The starting design was an 81-residue minibinder, modelled with two of its strands paired against strands of the target, a putative restriction endonuclease domain-containing protein from Myxococcota. Every structure and outcome here reflects how a prediction model saw the interface, and none was measured in a lab.

Target sequence: MRALLRLPHRATYADYLAAEQGSEQRHEFLDGVIVSMAGGSDEHNAIGGRLGGLLFARLAGTCRYFTPDQRFWIPATGRGRYSDGSIICGRPEHPPHDGQATTNPVVVLEVLSPSREGDDEGDKRSDFQSQESLRAYVVIAQDQRLVRVYRRDERGDWLREAAVYRDGDAFELPTLTATLAVADIYEGILDAEGRSLLQRAP

Starting binder: GLELLSYKITDEYLFVNVRAGDREILLVIPRSELSKVMGVDSIDDFDSSVRPNPDNPEDIIVYQRRRSTGDEYDIYIKALR

The binder's third strand made backbone hydrogen bonds from Glu24 and Leu26 to target Ser36 and Ile34. Its sixth strand ran along the target's N-terminal segment, pairing with Met1, Ala3 and Leu5. Binder Val37 and Ile75 lay against target Leu5, while binder Ile29, Ile77 and Leu80 gathered around target Leu7. Binder Tyr13 and Phe15 rested on Ala18 and Ala19 of a target helix. Each variant was built from the best design so far, called the parent, and compared with it.

## Variant 1: position 72

The first replacement was lysine in place of Glu72, a sixth-strand residue whose backbone paired with that of target Met1. The variant ranked about level with the parent and was not kept. Lysine made the same hydrogen bond, which probably had little dependence on side-chain charge.

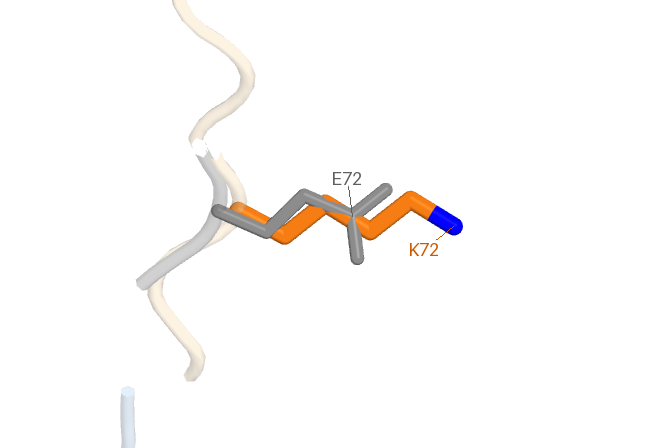
Lysine (orange) in place of binder Glu72 (gray), with no target residue (blue in these close-ups) near enough to draw. Dashes in these pictures mark polar contacts in a single prediction; the text goes by what most predictions agree on, which may be fewer bonds.

## Variant 2: position 72

Arginine in place of Glu72 altered the same partner of target Met1. Predicted binding was essentially unchanged, so glutamate stayed. The backbone bond survived again, suggesting that this position contributed mainly through its main chain.

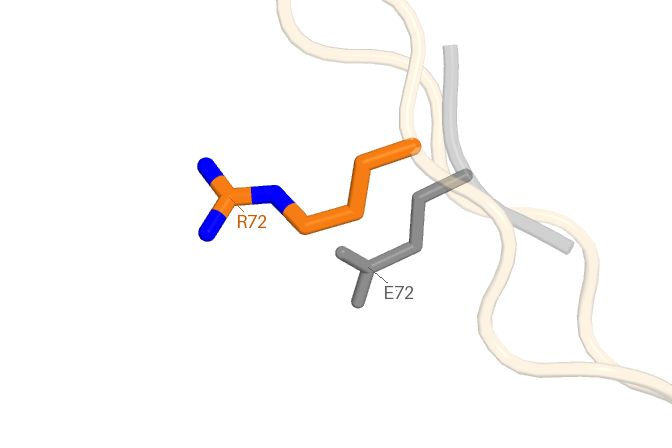
Arginine in place of binder Glu72, with no target residue close enough to show.

## Variant 3: positions 27 and 37

This variant combined lysine in place of Leu27, which grazed target Leu7 from the third strand, with proline in place of Val37, which met target Leu5 from the first helix. The pair was computed to be neutral, and the parent stood.

Lys27 brushed target His9, and Pro37 still met Leu5. Binder Glu33 and Tyr76 gained contact with target Leu7 and Leu4, respectively, while binder Leu80 lost target Pro8. The replacements may each have done little, or their effects may have cancelled.

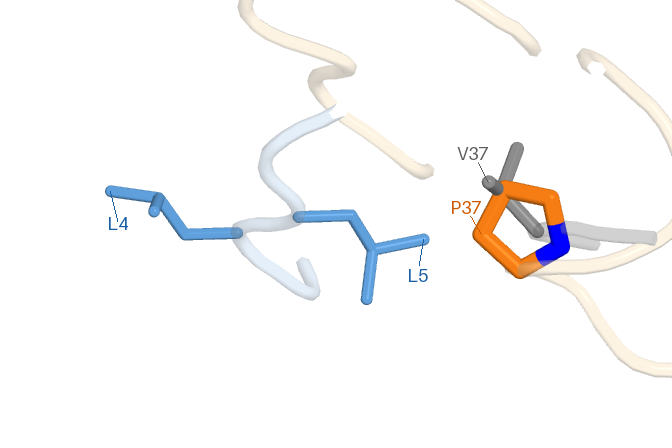
Proline in place of binder Val37, beside target Leu4 and Leu5.

## Variant 4: position 76

Next came phenylalanine in place of Tyr76 on the sixth strand. The tyrosine had hydrogen-bonded to target Arg2 and paired through its backbone with Ala3 and Leu5. This replacement was predicted to strengthen binding, and the variant became the parent.

Phe76 preserved the backbone pairing and lay against Arg2 without the hydrogen bond. A hydroxyl gives up contact with water when it enters an interface, so perhaps its bond had not repaid that cost.

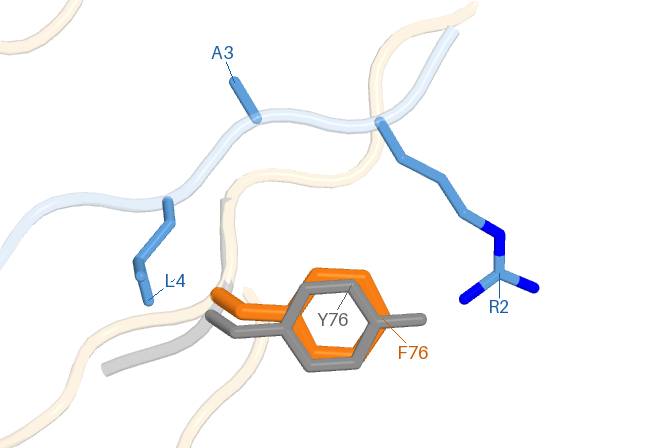
Phenylalanine in place of binder Tyr76, with target Arg2, Ala3 and Leu4.

## Variant 5: positions 28 and 33

Arginine in place of Val28 was paired with methionine in place of Glu33. The third-strand valine had touched Asp15 on the target helix, and the first-helix glutamate had touched target Leu5. The variant ranked far lower and was dropped.

The model could not place the binder reliably, leaving no new contacts to interpret. Arginine near an aspartate might look attractive, but its long side chain may not have fitted. The methionine could also have been responsible.

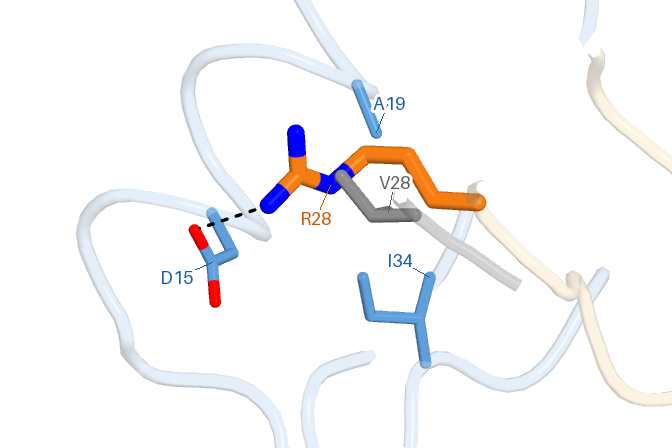
Arginine in place of binder Val28, with target Asp15, Ala19 and Ile34.

## Variant 6: positions 34 and 77

Here the binder carried tryptophan in place of Leu34 and leucine in place of Ile77. Leu34, in the first helix, had only skimmed target Leu5, whereas Ile77, in the sixth strand, sat against both Leu5 and Leu7. The combination was computed to be unfavorable and was not retained.

Both new residues kept their predecessors' contacts, which left the decline unexplained. Tryptophan's bulk or leucine's different branching could have disturbed the local fit.

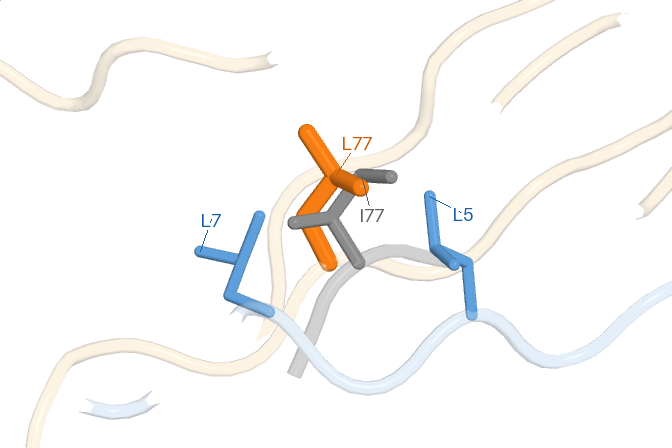
Leucine in place of binder Ile77, near target Leu5 and Leu7.

## Variant 7: position 74

Tyrosine in place of Asp74 changed a sixth-strand residue that shared backbone hydrogen bonds with target Met1 and Ala3. The ranking hardly moved, and aspartate remained. Tyr74 leaned on target Arg2 and kept the Ala3 bond but lost the one to Met1, so the gain and loss may have balanced.

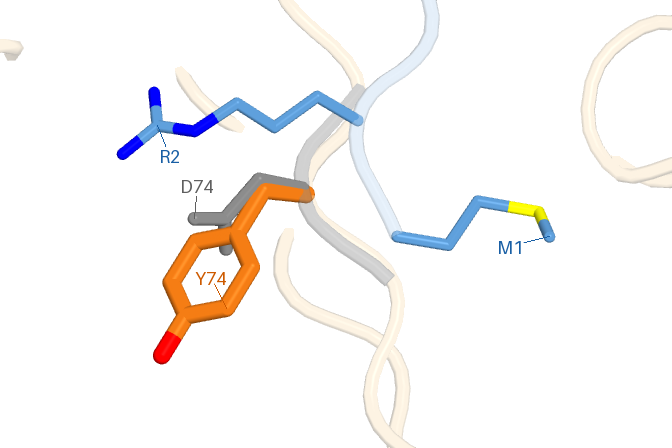
Tyrosine in place of binder Asp74, with target Met1 and Arg2.

## Variant 8: position 24

On the third strand, lysine went in place of Glu24, which had rested against target Ser36 and paired with its backbone. No real change in binding was predicted, and the parent was retained. Lys24 held only the backbone bond, while binder Leu80 picked up target Val33. As at position 72, strand pairing seemed more important than charge.

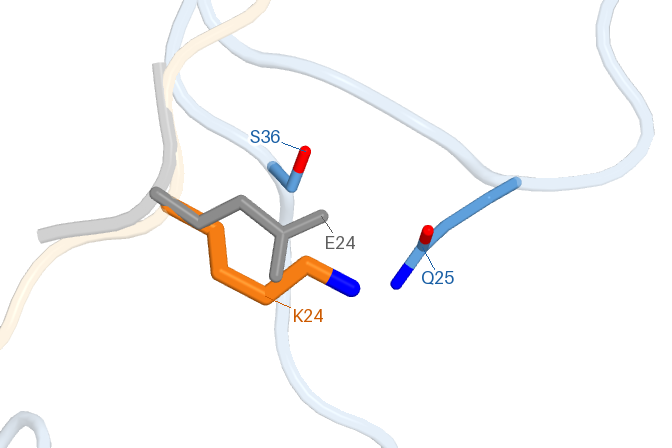
Lysine in place of binder Glu24, near target Gln25 and Ser36.

## Variant 9: position 78

Glutamine in place of Lys78 removed a charge from the sixth strand. In the parent, that lysine lay against target Arg6 and made a backbone hydrogen bond with Leu5. This variant ranked about the same and was set aside.

Gln78 lost the bond and only grazed Arg6, while binder Asp71 gained a hydrogen bond to the backbone of target Met1. That bond, or relief from neighboring positive charges, may have offset the losses.

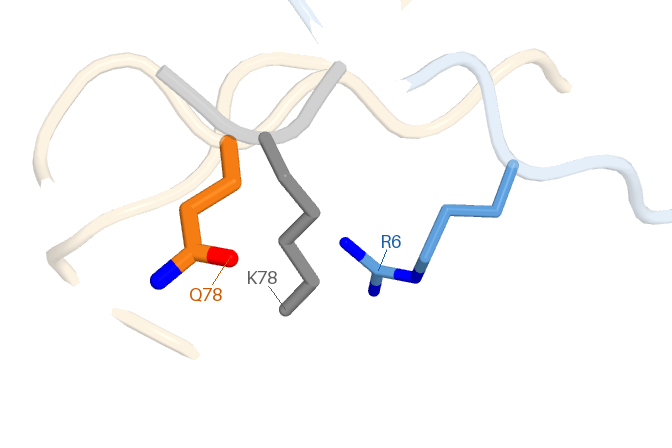
Glutamine in place of binder Lys78 near target Arg6, with the old binder overlaid on the new pose.

## Variant 10: position 77

Leucine in place of Ile77 was now tried alone, at the site touching target Leu5 and Leu7. It was predicted to weaken binding, so isoleucine stayed.

Leu77 retained Leu5 but lost Leu7, although binder Ile29 gained contact with Leu5. Isoleucine branches next to the backbone and favors strands, and that shape probably suited this site better. The same replacement may therefore have contributed to the decline in variant 6.

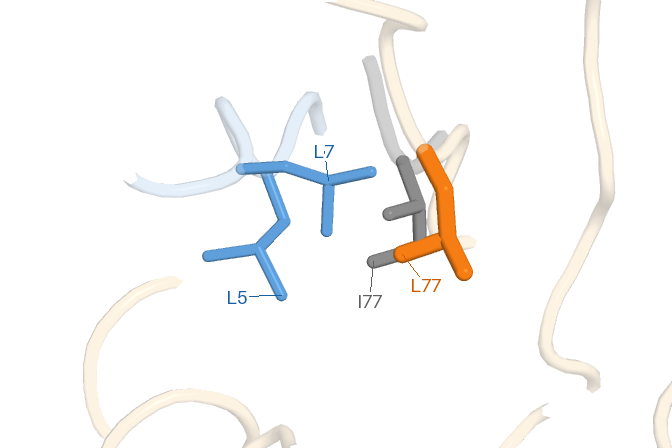
Leucine in place of binder Ile77, with target Leu5 and Leu7.

## Variant 11: position 28

Phenylalanine in place of Val28 enlarged the third-strand side chain facing target Asp15. The result ranked lower than the parent and was discarded. The ring reached target Ala18 as well as Asp15, so broader contact was no guarantee of a better design. Taken with the arginine variant, this suggested limited room beside the target helix.

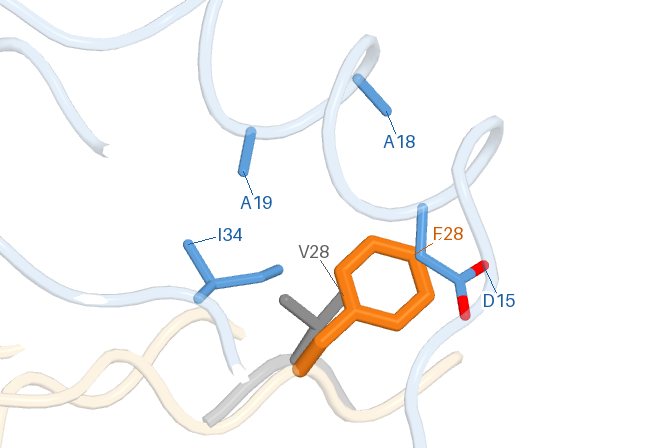
Phenylalanine in place of binder Val28, among target Asp15, Ala18, Ala19 and Ile34.

## Variant 12: position 76

Isoleucine in place of Phe76 removed the ring that lay on target Arg2, at a position paired with Ala3 and Leu5. The computed effect was neutral, and phenylalanine was carried on. Ile76 kept those contacts and added target Leu4. An aromatic ring was apparently unnecessary, since a nonpolar, strand-favoring side chain served about as well.

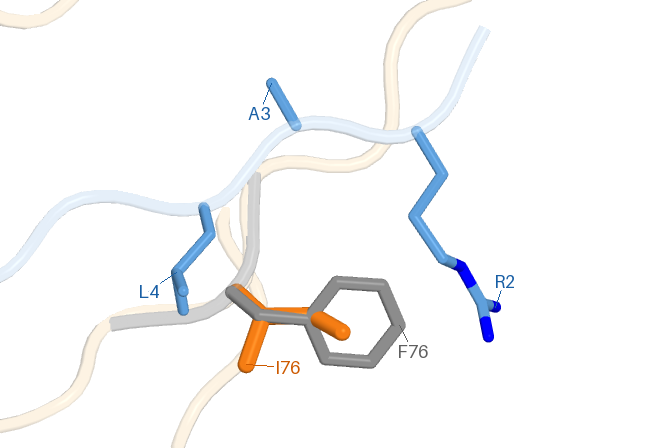
Isoleucine in place of binder Phe76, with target Arg2, Ala3 and Leu4.

## Variant 13: positions 75 and 76

Phenylalanine in place of Ile75 came with tryptophan in place of Phe76. Ile75 had lightly touched target Ala3 and Leu5, while its sixth-strand neighbor paired with their backbones and lay on Arg2. Together the replacements were computed to be unfavorable, and neither was kept.

Phe75 settled against Leu5, and binder Leu80 reached target Val33. Trp76 met target Leu4 and kept the Leu5 bond, but lost Arg2 and the Ala3 bond. The added bulk may have strained the strand pairing, though neither replacement could be blamed individually.

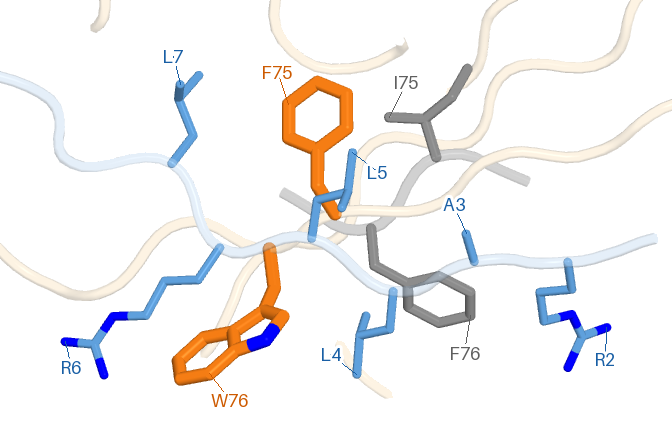
Tryptophan in place of binder Phe76 and phenylalanine in place of Ile75, along target Arg2 through Leu7.

## Variant 14: position 26

Phenylalanine went in place of Leu26, a third-strand residue that nestled against target His27 and Ile34 and paired with the Ile34 backbone. Weaker binding was predicted, and leucine remained.

Phe26 kept those contacts and reached target Ala19. Binder Glu24 gained a backbone hydrogen bond to target Ser36, and binder Arg81 touched target Val33 and bonded to the His9 backbone. These gains did not explain the outcome, although a rigid ring may have fitted less comfortably than leucine.

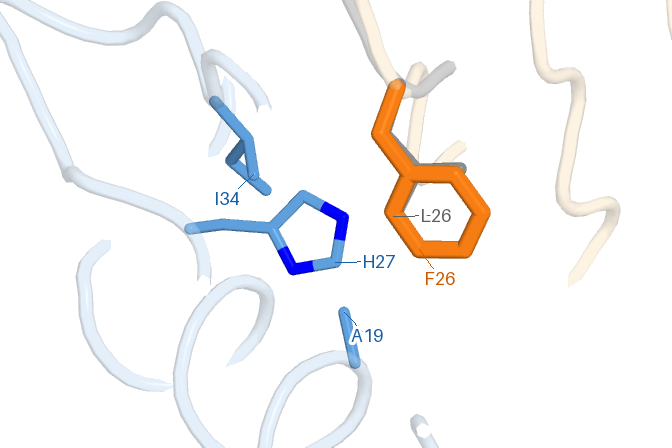
Phenylalanine in place of binder Leu26, with target Ala19, His27 and Ile34.

## Variant 15: position 27

Lysine in place of Leu27 returned as a single replacement, in a parent whose third-strand leucine sat against target Leu7. It ranked higher, making this variant the new parent.

Lys27 only brushed target His9, while binder Pro30 came to rest on that histidine and binder Lys78 sat near the like charge of target Arg6. The benefit may have come from a small adjustment of the pose. In variant 3, proline in the helix could have masked it, though that parent also differed at position 76.

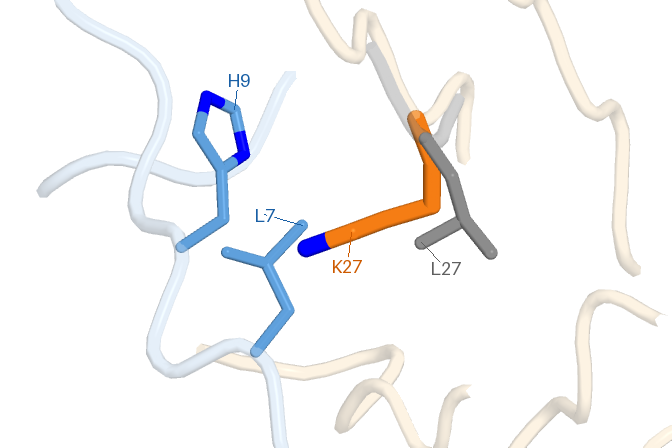
Lysine in place of binder Leu27, near target Leu7 and His9.

## Variant 16: positions 28 and 78

Alanine in place of Val28 was combined with asparagine in place of Lys78. The valine had touched target Asp15 and Ile34 and hydrogen-bonded through its backbone to His9, while the lysine lay near target Arg6. The pair was computed to be favorable, and both were carried forward.

Ala28 kept only the His9 bond, and Asn78 made slight contact with Arg6. Binder Tyr13 now touched and hydrogen-bonded to target Asp15. However, binder Arg51 approached the like charge of target Arg2, and binder Glu72 lost its backbone bond to Met1. Alanine may have made room for Tyr13, and asparagine may have eased repulsion, but neither was tested alone. Removing the same charge with glutamine had made no difference in an earlier parent.

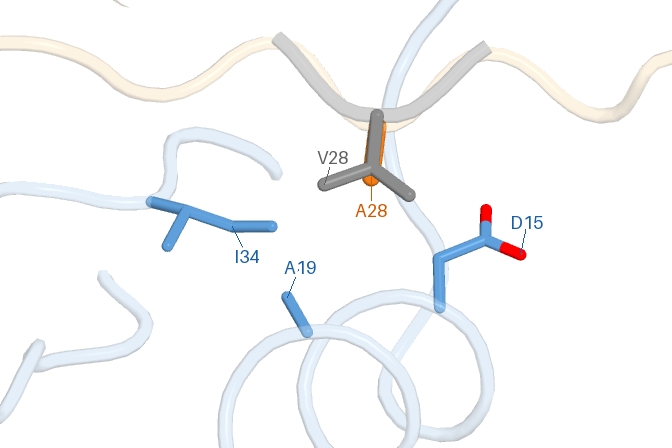
Alanine in place of binder Val28, with target Asp15, Ala19 and Ile34.

## The resulting design

Variant 16 was the best overall and ranked far higher than the start, carrying Lys27, Ala28, Phe76 and Asn78.

Final binder: GLELLSYKITDEYLFVNVRAGDREILKAIPRSELSKVMGVDSIDDFDSSVRPNPDNPEDIIVYQRRRSTGDEYDIFINALR

Its interface was predicted with confidence. The third strand kept its original pairing, while the sixth sat further along the target: binder Glu72 paired with Ala3, Asp74 with Ala3 and Leu5, and Phe76 with Leu5 and Leu7. The Phe76 ring now lay on target Leu4. Binder Glu72 and Asp74 formed salt bridges with target Arg2, as binder Asp59 did with target Arg6.

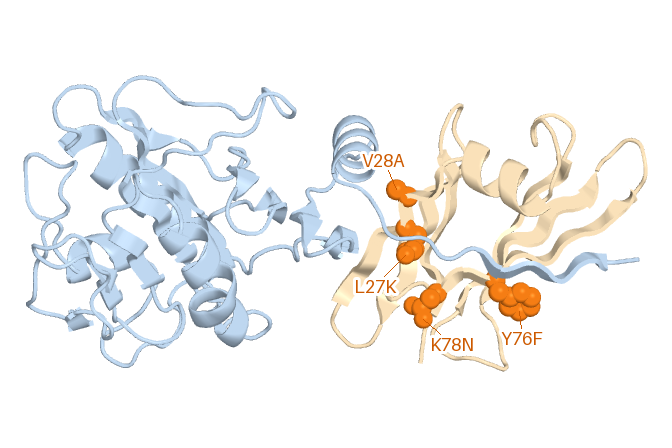
The whole final complex, with the target pale blue, the binder pale orange and side chains that differ from the start as orange spheres.

For this target, the predictions favored a binder that paired its backbone with both the N-terminal strand and the Ile34 to Ser36 edge, and covered target Leu5 and Leu7 with nonpolar side chains. On the binder, they preferred leucine at 26, isoleucine at 77, and phenylalanine or isoleucine at 76. Lysine ranked above leucine at 27, and a small residue at 28 did well alongside a neutral polar one at 78. Charge at 24, 72 and 74 mattered little when tested, though those tests preceded the final salt bridges.

The predictions argued against leucine at 77 and against added bulk within the interface, whether phenylalanine at 26 or 28 or larger rings at 75 and 76 together. Arginine at 28 combined with methionine at 33 was the change they disfavored most.